# Side-chain changes in a minibinder against a Verrucomicrobiota response regulator

The site on this response regulator, from a Verrucomicrobiota bacterium, posed a problem of mixed chemistry. A helix bearing both aromatic and charged side chains lay beside loops that presented proline rings, phenylalanines and bare backbone groups. Covering such a surface displaces water from polar and nonpolar atoms alike, and a binder has to balance the costs against the gains.

Target sequence, which may be a single domain of the protein: MTRQPGHLTILLVENHEDTITYVRRFLEHYGHEVRVGRTVQEALAQVEQKEPDVILSDIGLPDGDGWNLLQQLRLKTKAYAIAMSGFGARADLDRSLAAGYQDHLVKPFAPNKLLDALRRAEQWLGNR

Starting minibinder, 64 residues: SILEEFEELDKKFEEKGDPESEFARFQARQFKKEVERTPSEDIEKNPAVQQALAALKQFLEERQ

All complex structures were predicted, and each effect on binding was inferred from the scoring of their interfaces rather than measured. In the starting model, binder helix 2 ran across the target's helix and loops, with helices 3 and 4 adding contacts alongside it. Each mutant was made from the working design, meaning the best design up to that point, and was compared with it.

## The surface around target P108

The first mutant carried A48H in binder helix 4, where the alanine had only grazed target F87. It was predicted to bind better and became the working design. The histidine lay against target F87 and V106 and formed hydrogen bonds to the backbone of V106 and P108, while binder N46 also came into contact with F87. An imidazole ring offers a flat face and polar nitrogens, which probably suited a spot where nonpolar side chains adjoined exposed backbone.

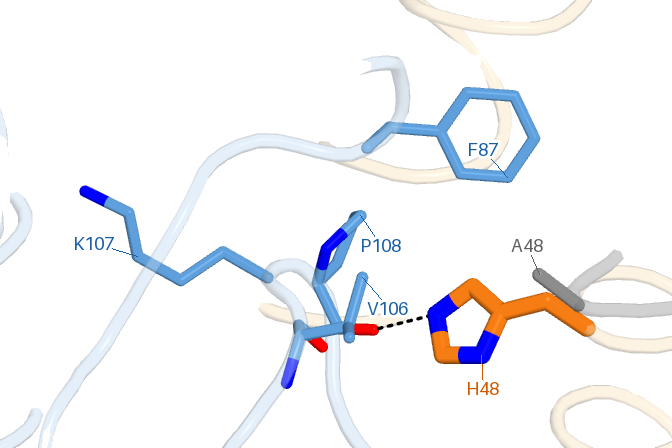
A48H is shown with the old side chain in gray, the new one in orange, and target F87, V106, K107 and P108 in blue. Only one of the repeated predictions is pictured each time, with dashes for its possible hydrogen bonds; the text counts only contacts that most of the models share.

Q30L/L56K altered a helix 2 glutamine that rested on target P108 and a helix 4 leucine that covered target A110. Computed binding went down sharply, and the pair was dropped. The complex could not be modelled reliably, so no new contacts could be assigned. A charge facing the nonpolar A110 was a plausible cause, although this mutant did not separate the two mutations.

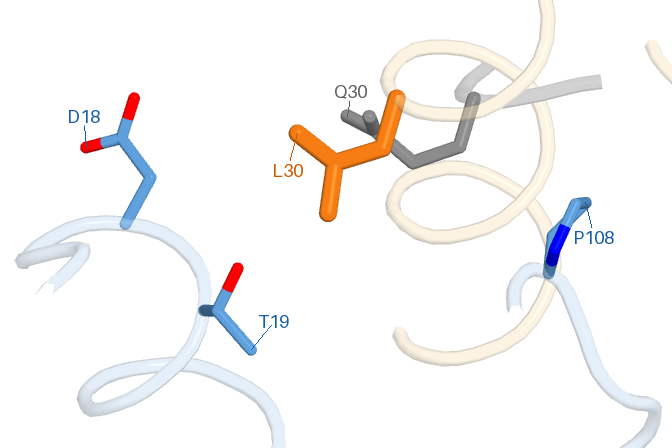
Q30L is shown with target D18, T19 and P108.

## Binder helix 2 and its flanks

E22M replaced a helix 2 glutamate that lay against target Y22 and formed a salt bridge with target R25. The mutant was inferior by the score and was not kept. Methionine still touched Y22 but could not pair with the arginine, which may have accounted for the loss in this version of the binder.

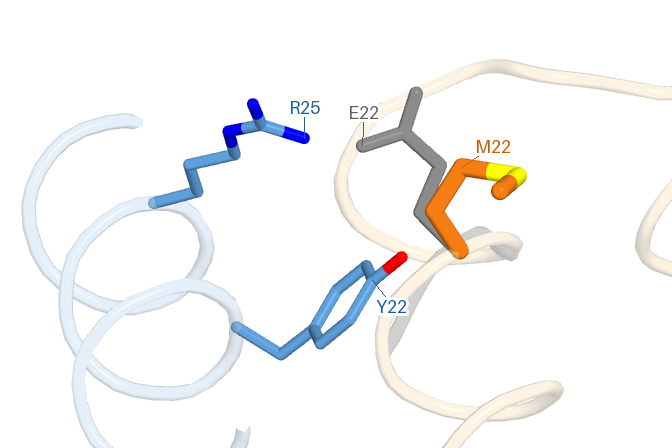
E22M is shown beside target Y22 and R25.

In E34L/D42E, the first mutation fell on a helix 2 glutamate that touched target P108 in the working design, and the second on a helix 3 aspartate with no consistent target contact. This mutant was predicted to bind far better, and both mutations joined A48H in the working design. Binder L34 sat against both F87 and P108 of the target, whereas E42 only brushed F87. Contacts from binder Q27 to target P108 and from binder F59 to target N112 disappeared. Replacing a carboxylate with a hydrocarbon next to these nonpolar rings seemed a likely benefit, but neither mutation was tested alone.

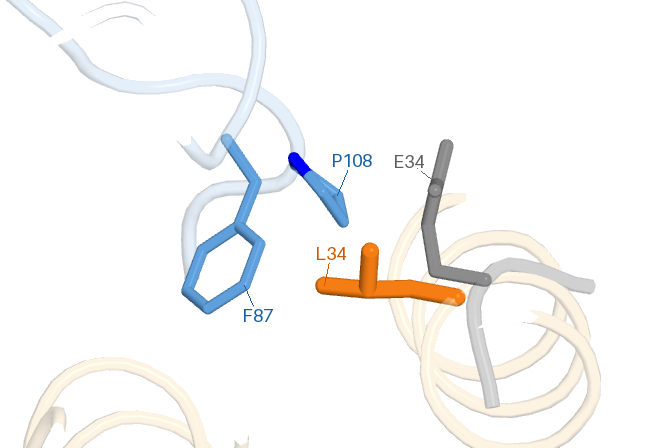
E34L is shown with target F87 and P108.

E22M/A24G again exchanged the glutamate that contacted target Y22 and R25, and also removed a helix 2 methyl group that rested on target P111. Computed binding stayed about level, and the working design was retained. Binder M22 kept only the Y22 contact, and G24 scarcely reached P111. The contacts did not explain why E22M had been unfavorable earlier but was tolerated here; both the background and the accompanying mutation differed.

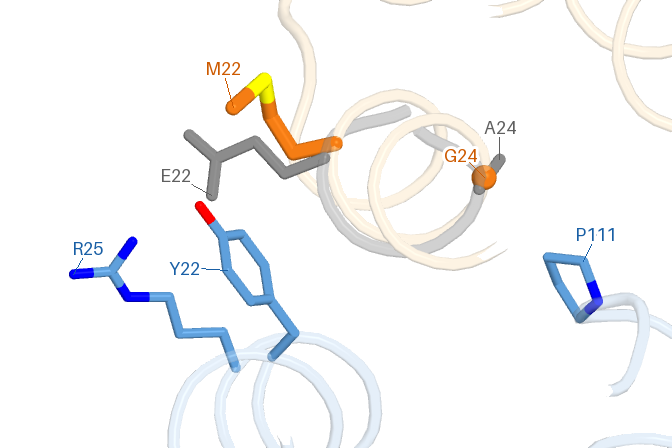
E22M and A24G are shown with target Y22, R25 and P111.

E22Q/R63K neutralized the partner of target R25 and replaced a helix 4 arginine that was hydrogen-bonded to target Y30. The score hardly distinguished it from the working design, and it was not adopted. Binder Q22 stayed on Y22 and formed a hydrogen bond to R25, while K63 made no lasting contact. Neither the salt bridge nor the arginine's bond appeared essential, perhaps because water competed well for these polar groups.

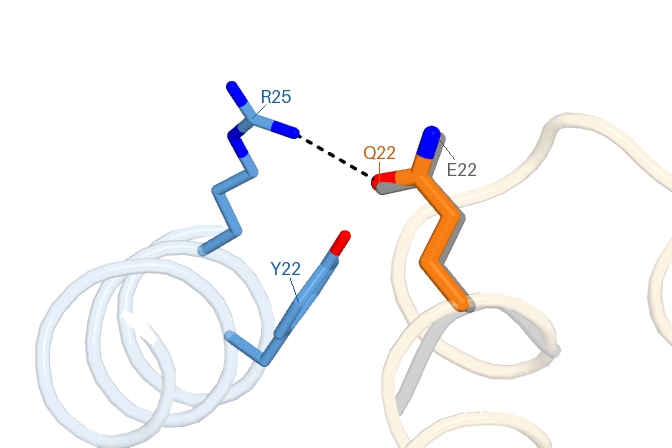
E22Q is shown next to target Y22 and R25.

E20F/E22Y put aromatic rings in place of two helix 2 glutamates. Binder E20 had touched target F26, H29 and Y30, with a hydrogen bond to Y30, and E22 had engaged target Y22 and R25. The pair was expected to hurt binding and was set aside. The rings kept the same packing partners, but the hydrogen bond and salt bridge were gone. Added nonpolar bulk apparently did not make up for the polar interactions, though the share of each position was unresolved.

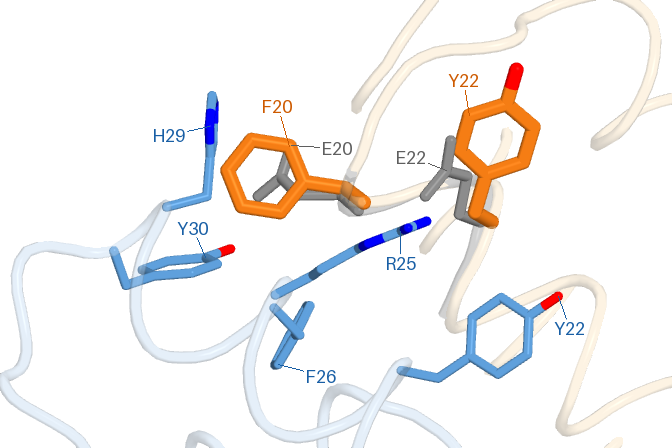
E20F and E22Y are shown with target Y22, R25, F26, H29 and Y30.

S21A removed the hydroxyl from a helix 2 serine that had no regular contact with the target. The mutant was predicted to bind about equally well, and the serine stayed. Alanine made no regular contact either, consistent with a position outside the binding face.

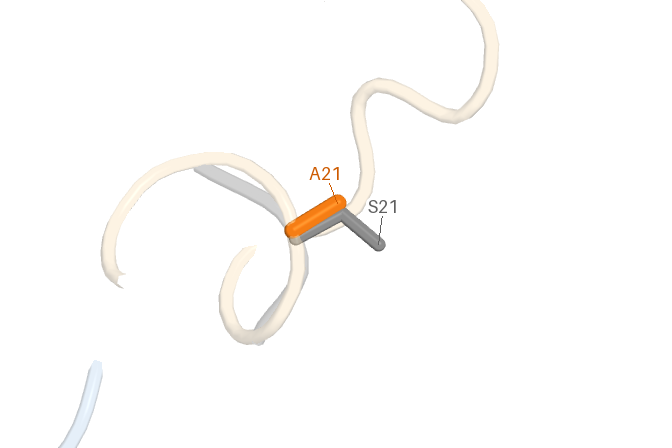
S21A is shown with no target residue near enough to be drawn.

## Where the binder meets the target loops

A24E/F31V changed the alanine on target P111 and a helix 2 phenylalanine that lay over target P108 and F109. It was far inferior by the score and was discarded. No trustworthy arrangement of the two chains emerged. The glutamate may have crowded the proline and buried a charge, or the short, branched valine may have left the loop uncovered; the two possibilities could not be told apart.

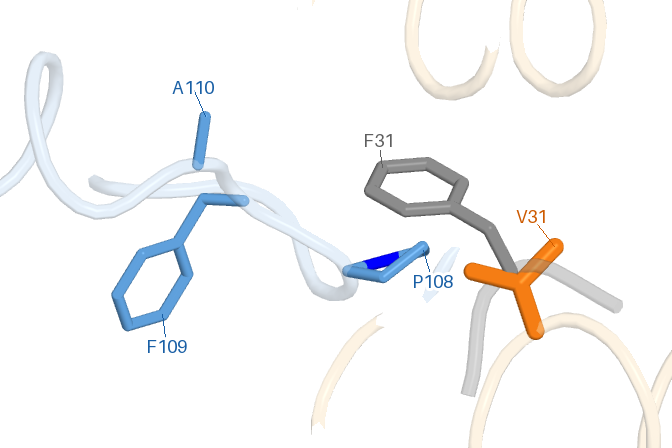
F31V is shown with target P108, F109 and A110.

F31H/F59M replaced the same ring on target P108 and F109, together with a helix 4 phenylalanine on target P111. Computed binding went down, so both phenylalanines were kept. The new side chains retained those partners, and H31 added a hydrogen bond to the P108 backbone. However, binder A24 lost touch with P111, and binder H48 lost its bond to the backbone of target V106. The substitutes may have seated the binder less well along the loop, with the new bond insufficient to compensate.

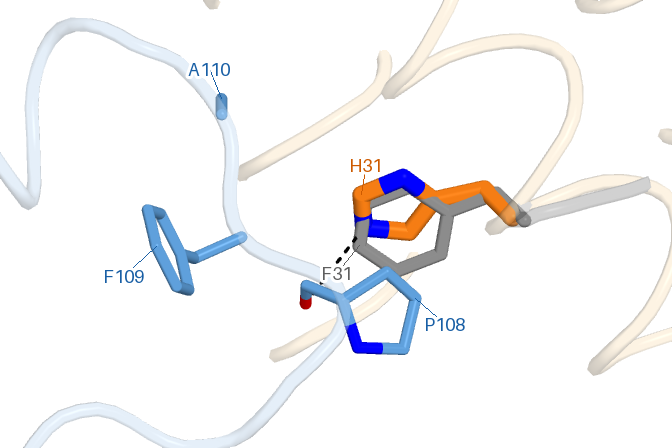
F31H is shown beside target P108, F109 and A110.

F31W/H48M enlarged the ring over target P108 and F109 and replaced the histidine that touched target F87 and bonded to the V106 and P108 backbone. The mutant was predicted to bind much worse and was rejected. Binder W31 touched F87 and P108 and bonded to the P108 backbone, but no longer met F109. Binder M48 lay against F87 and V106 without hydrogen bonds. Elsewhere, binder Q27 regained P108, while binder F59 touched target N112 and E62 bonded to it. Loss of the histidine's bonds, a poor fit of the larger indole, or both could have outweighed these additions.

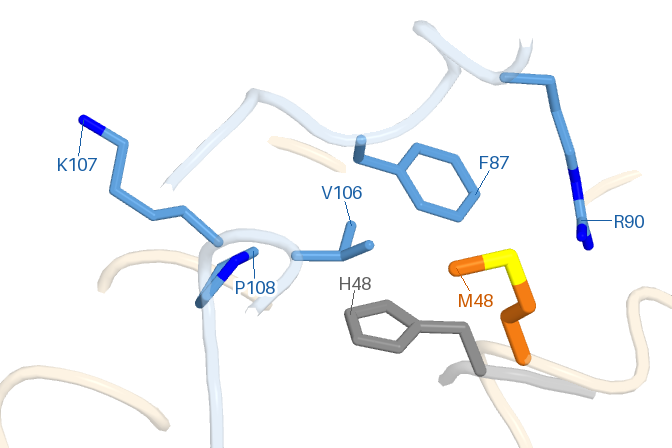
H48M is shown with target F87, R90, V106, K107 and P108.

N46S shortened a binder loop residue that leaned on target F87. It was expected neither to help nor to hurt appreciably, and was not carried forward. Serine made only glancing contact with the ring, which suggested that the asparagine's packing contributed little.

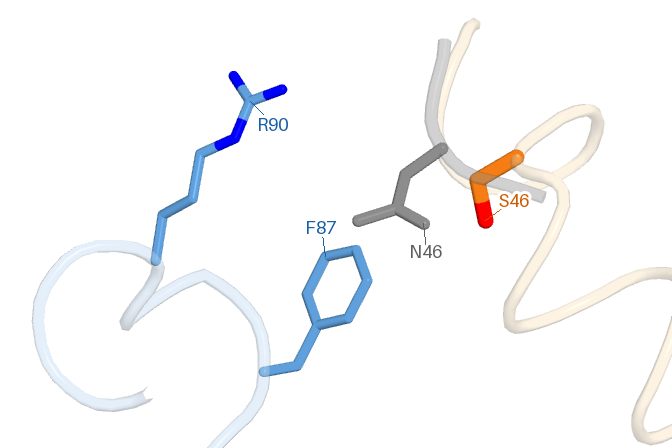
N46S is shown near target F87 and R90.

L56K, this time alone, replaced the leucine covering target A110. Computed binding fell steeply, and the leucine was retained. As with Q30L/L56K, no dependable model of the complex was obtained. The lysine was therefore sufficient for a large predicted loss, probably because its charge would have to shed water against a nonpolar surface. The effect of Q30L by itself remained unknown.

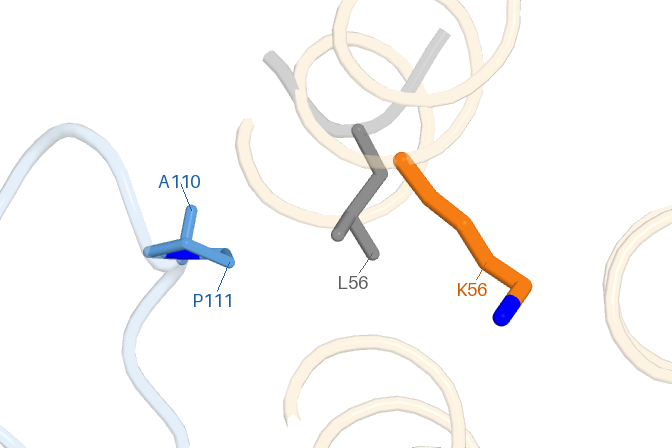
L56K is shown with target A110 and P111.

## The target helix and its neighboring loops

F26A removed a binder helix 2 ring that spanned target D18, T19 and Y22. The mutant was predicted to bind worse and was not kept. Alanine reached only Y22, and binder E22 also lost its contact with that tyrosine. The phenylalanine seemed to cover a stretch of target helix that a methyl group could not.

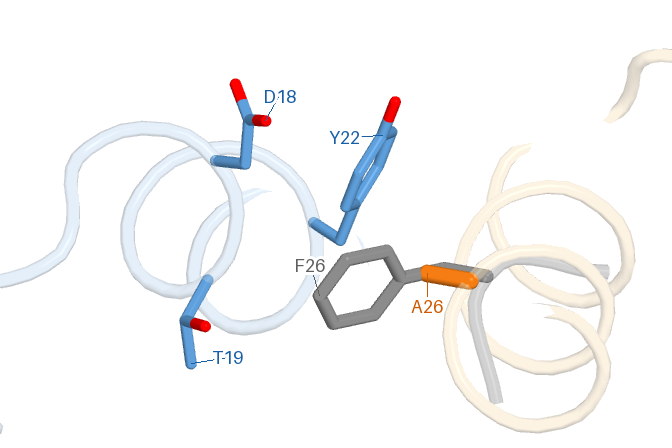
Binder F26A is shown with target D18, T19 and Y22.

E20M/L56N changed the glutamate that touched target F26 and H29 and bonded to Y30, along with the leucine on target A110. The pair was expected to hurt greatly, and the working design stood. Both new residues kept their packing partners, but the bond from position 20 to Y30 vanished. Binder L34 left target P108 and binder H48 lost its bond to target V106, although binder F59 regained target N112. A penalty for a polar amide against A110 would agree with the L56K result, but E20M may also have contributed.

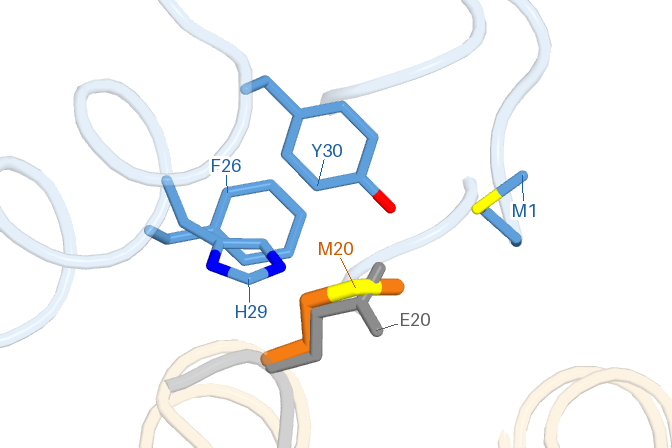
E20M is shown with target M1, F26, H29 and Y30.

L34R substituted arginine for the leucine that sat against target F87 and P108. By the score it was markedly inferior, and it was dropped. Arginine touched only F87. The disturbance also spread, as binder Q30 lost target P108, binder F31 lost target F109, and binder H48 lost its bond to target V106. A long, charged side chain probably fitted this nonpolar spot poorly and shifted its neighbors, in keeping with the earlier gain when a glutamate was replaced here.

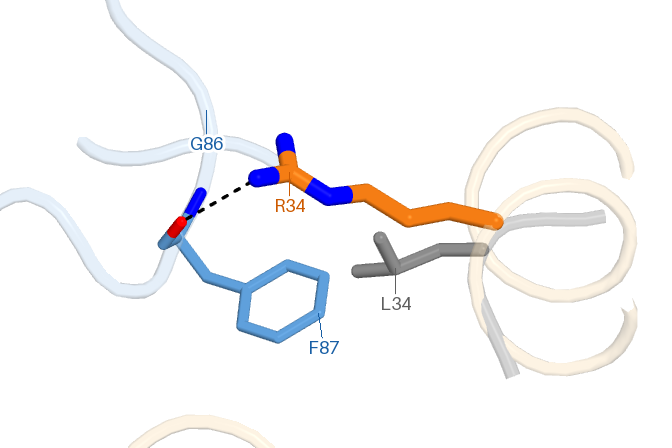
L34R is shown with target G86 and F87, with the old binder superimposed on the new pose.

E22A/Q27A trimmed two helix 2 residues: the glutamate at target Y22 and R25, and a glutamine that touched target F109 and bonded to its backbone. Computed binding was essentially unchanged, and neither mutation was adopted. Binder A22 still met Y22, while A27 only skimmed target F109 and A110. Both polar interactions appeared dispensable in this combination, possibly because alanine's preference for helices offset their loss.

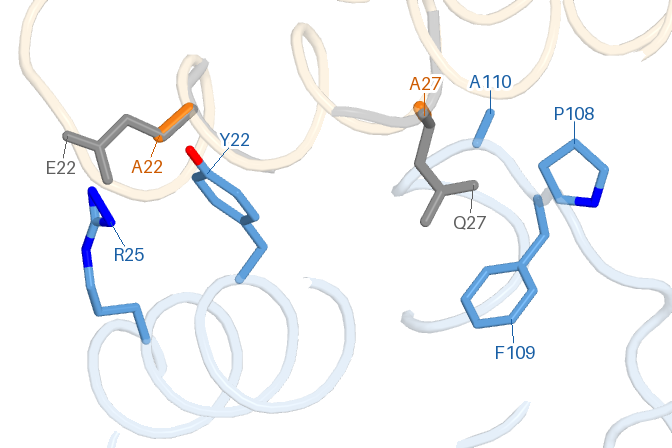
E22A and Q27A are shown with target Y22, R25, P108, F109 and A110.

F26I placed a branched aliphatic side chain where the binder's ring had covered target D18, T19 and Y22. The mutant was predicted to bind far worse and was discarded. Isoleucine touched only Y22, while binder F23 lost target L114 and binder L34 lost target P108. Like alanine, it seemed to lack the ring's reach. Its branching close to the backbone may also have disturbed the seating of helix 2, which would explain the larger loss.

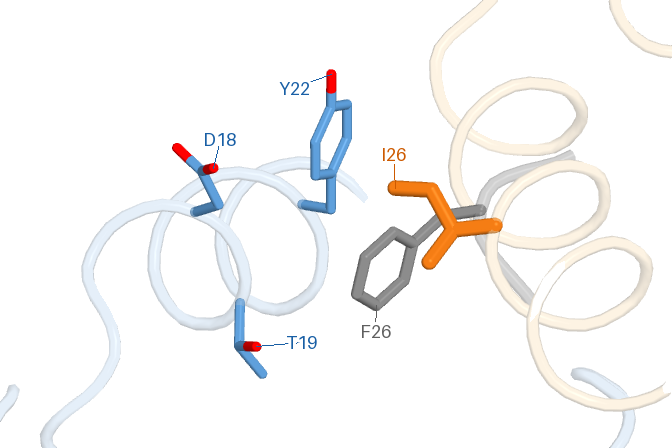
Binder F26I is shown beside target D18, T19 and Y22.

## The interface as a whole

The best design was A48H/E34L/D42E. It was predicted to bind far better than the starting minibinder, and its interface was modelled with confidence.

Final sequence: SILEEFEELDKKFEEKGDPESEFARFQARQFKKLVERTPSEEIEKNPHVQQALAALKQFLEERQ

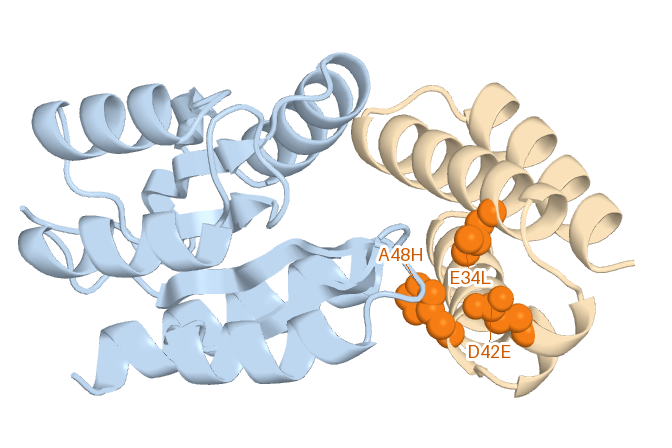
The final complex is shown with the target in pale blue, the binder in pale orange, and the side chains from E34L, D42E and A48H as orange spheres.

The predictions favored nonpolar cover over the target loops, combined with hydrogen bonds to the nearby backbone. Histidine at binder position 48 supplied both, contacting target F87 and bonding to V106 and P108. Leucine was preferred at position 34, against target F87 and P108, and at position 56, against target A110. On the target helix, binder position 26 favored a phenylalanine that reached D18, T19 and Y22. Keeping binder E20, F31, F59 and a small residue at position 24 was also supported, though only by paired mutations. Binder F23 bridged the target helix and loop but was never varied, so its importance was inferred from the structure alone.

The predictions disfavored positive charge at binder positions 34 and 56, and alanine or isoleucine at position 26. Paired mutations also cast doubt on asparagine at 56 and methionine at 48. Binder positions 21, 27, 46 and 63 tolerated the substitutions tried, as did position 22 in several combinations, although E22M alone had lowered computed binding earlier. New hydrogen bonds were not enough in themselves, since mutants that gained them while losing the backbone bonding of H48, in whole or in part, were predicted to bind worse.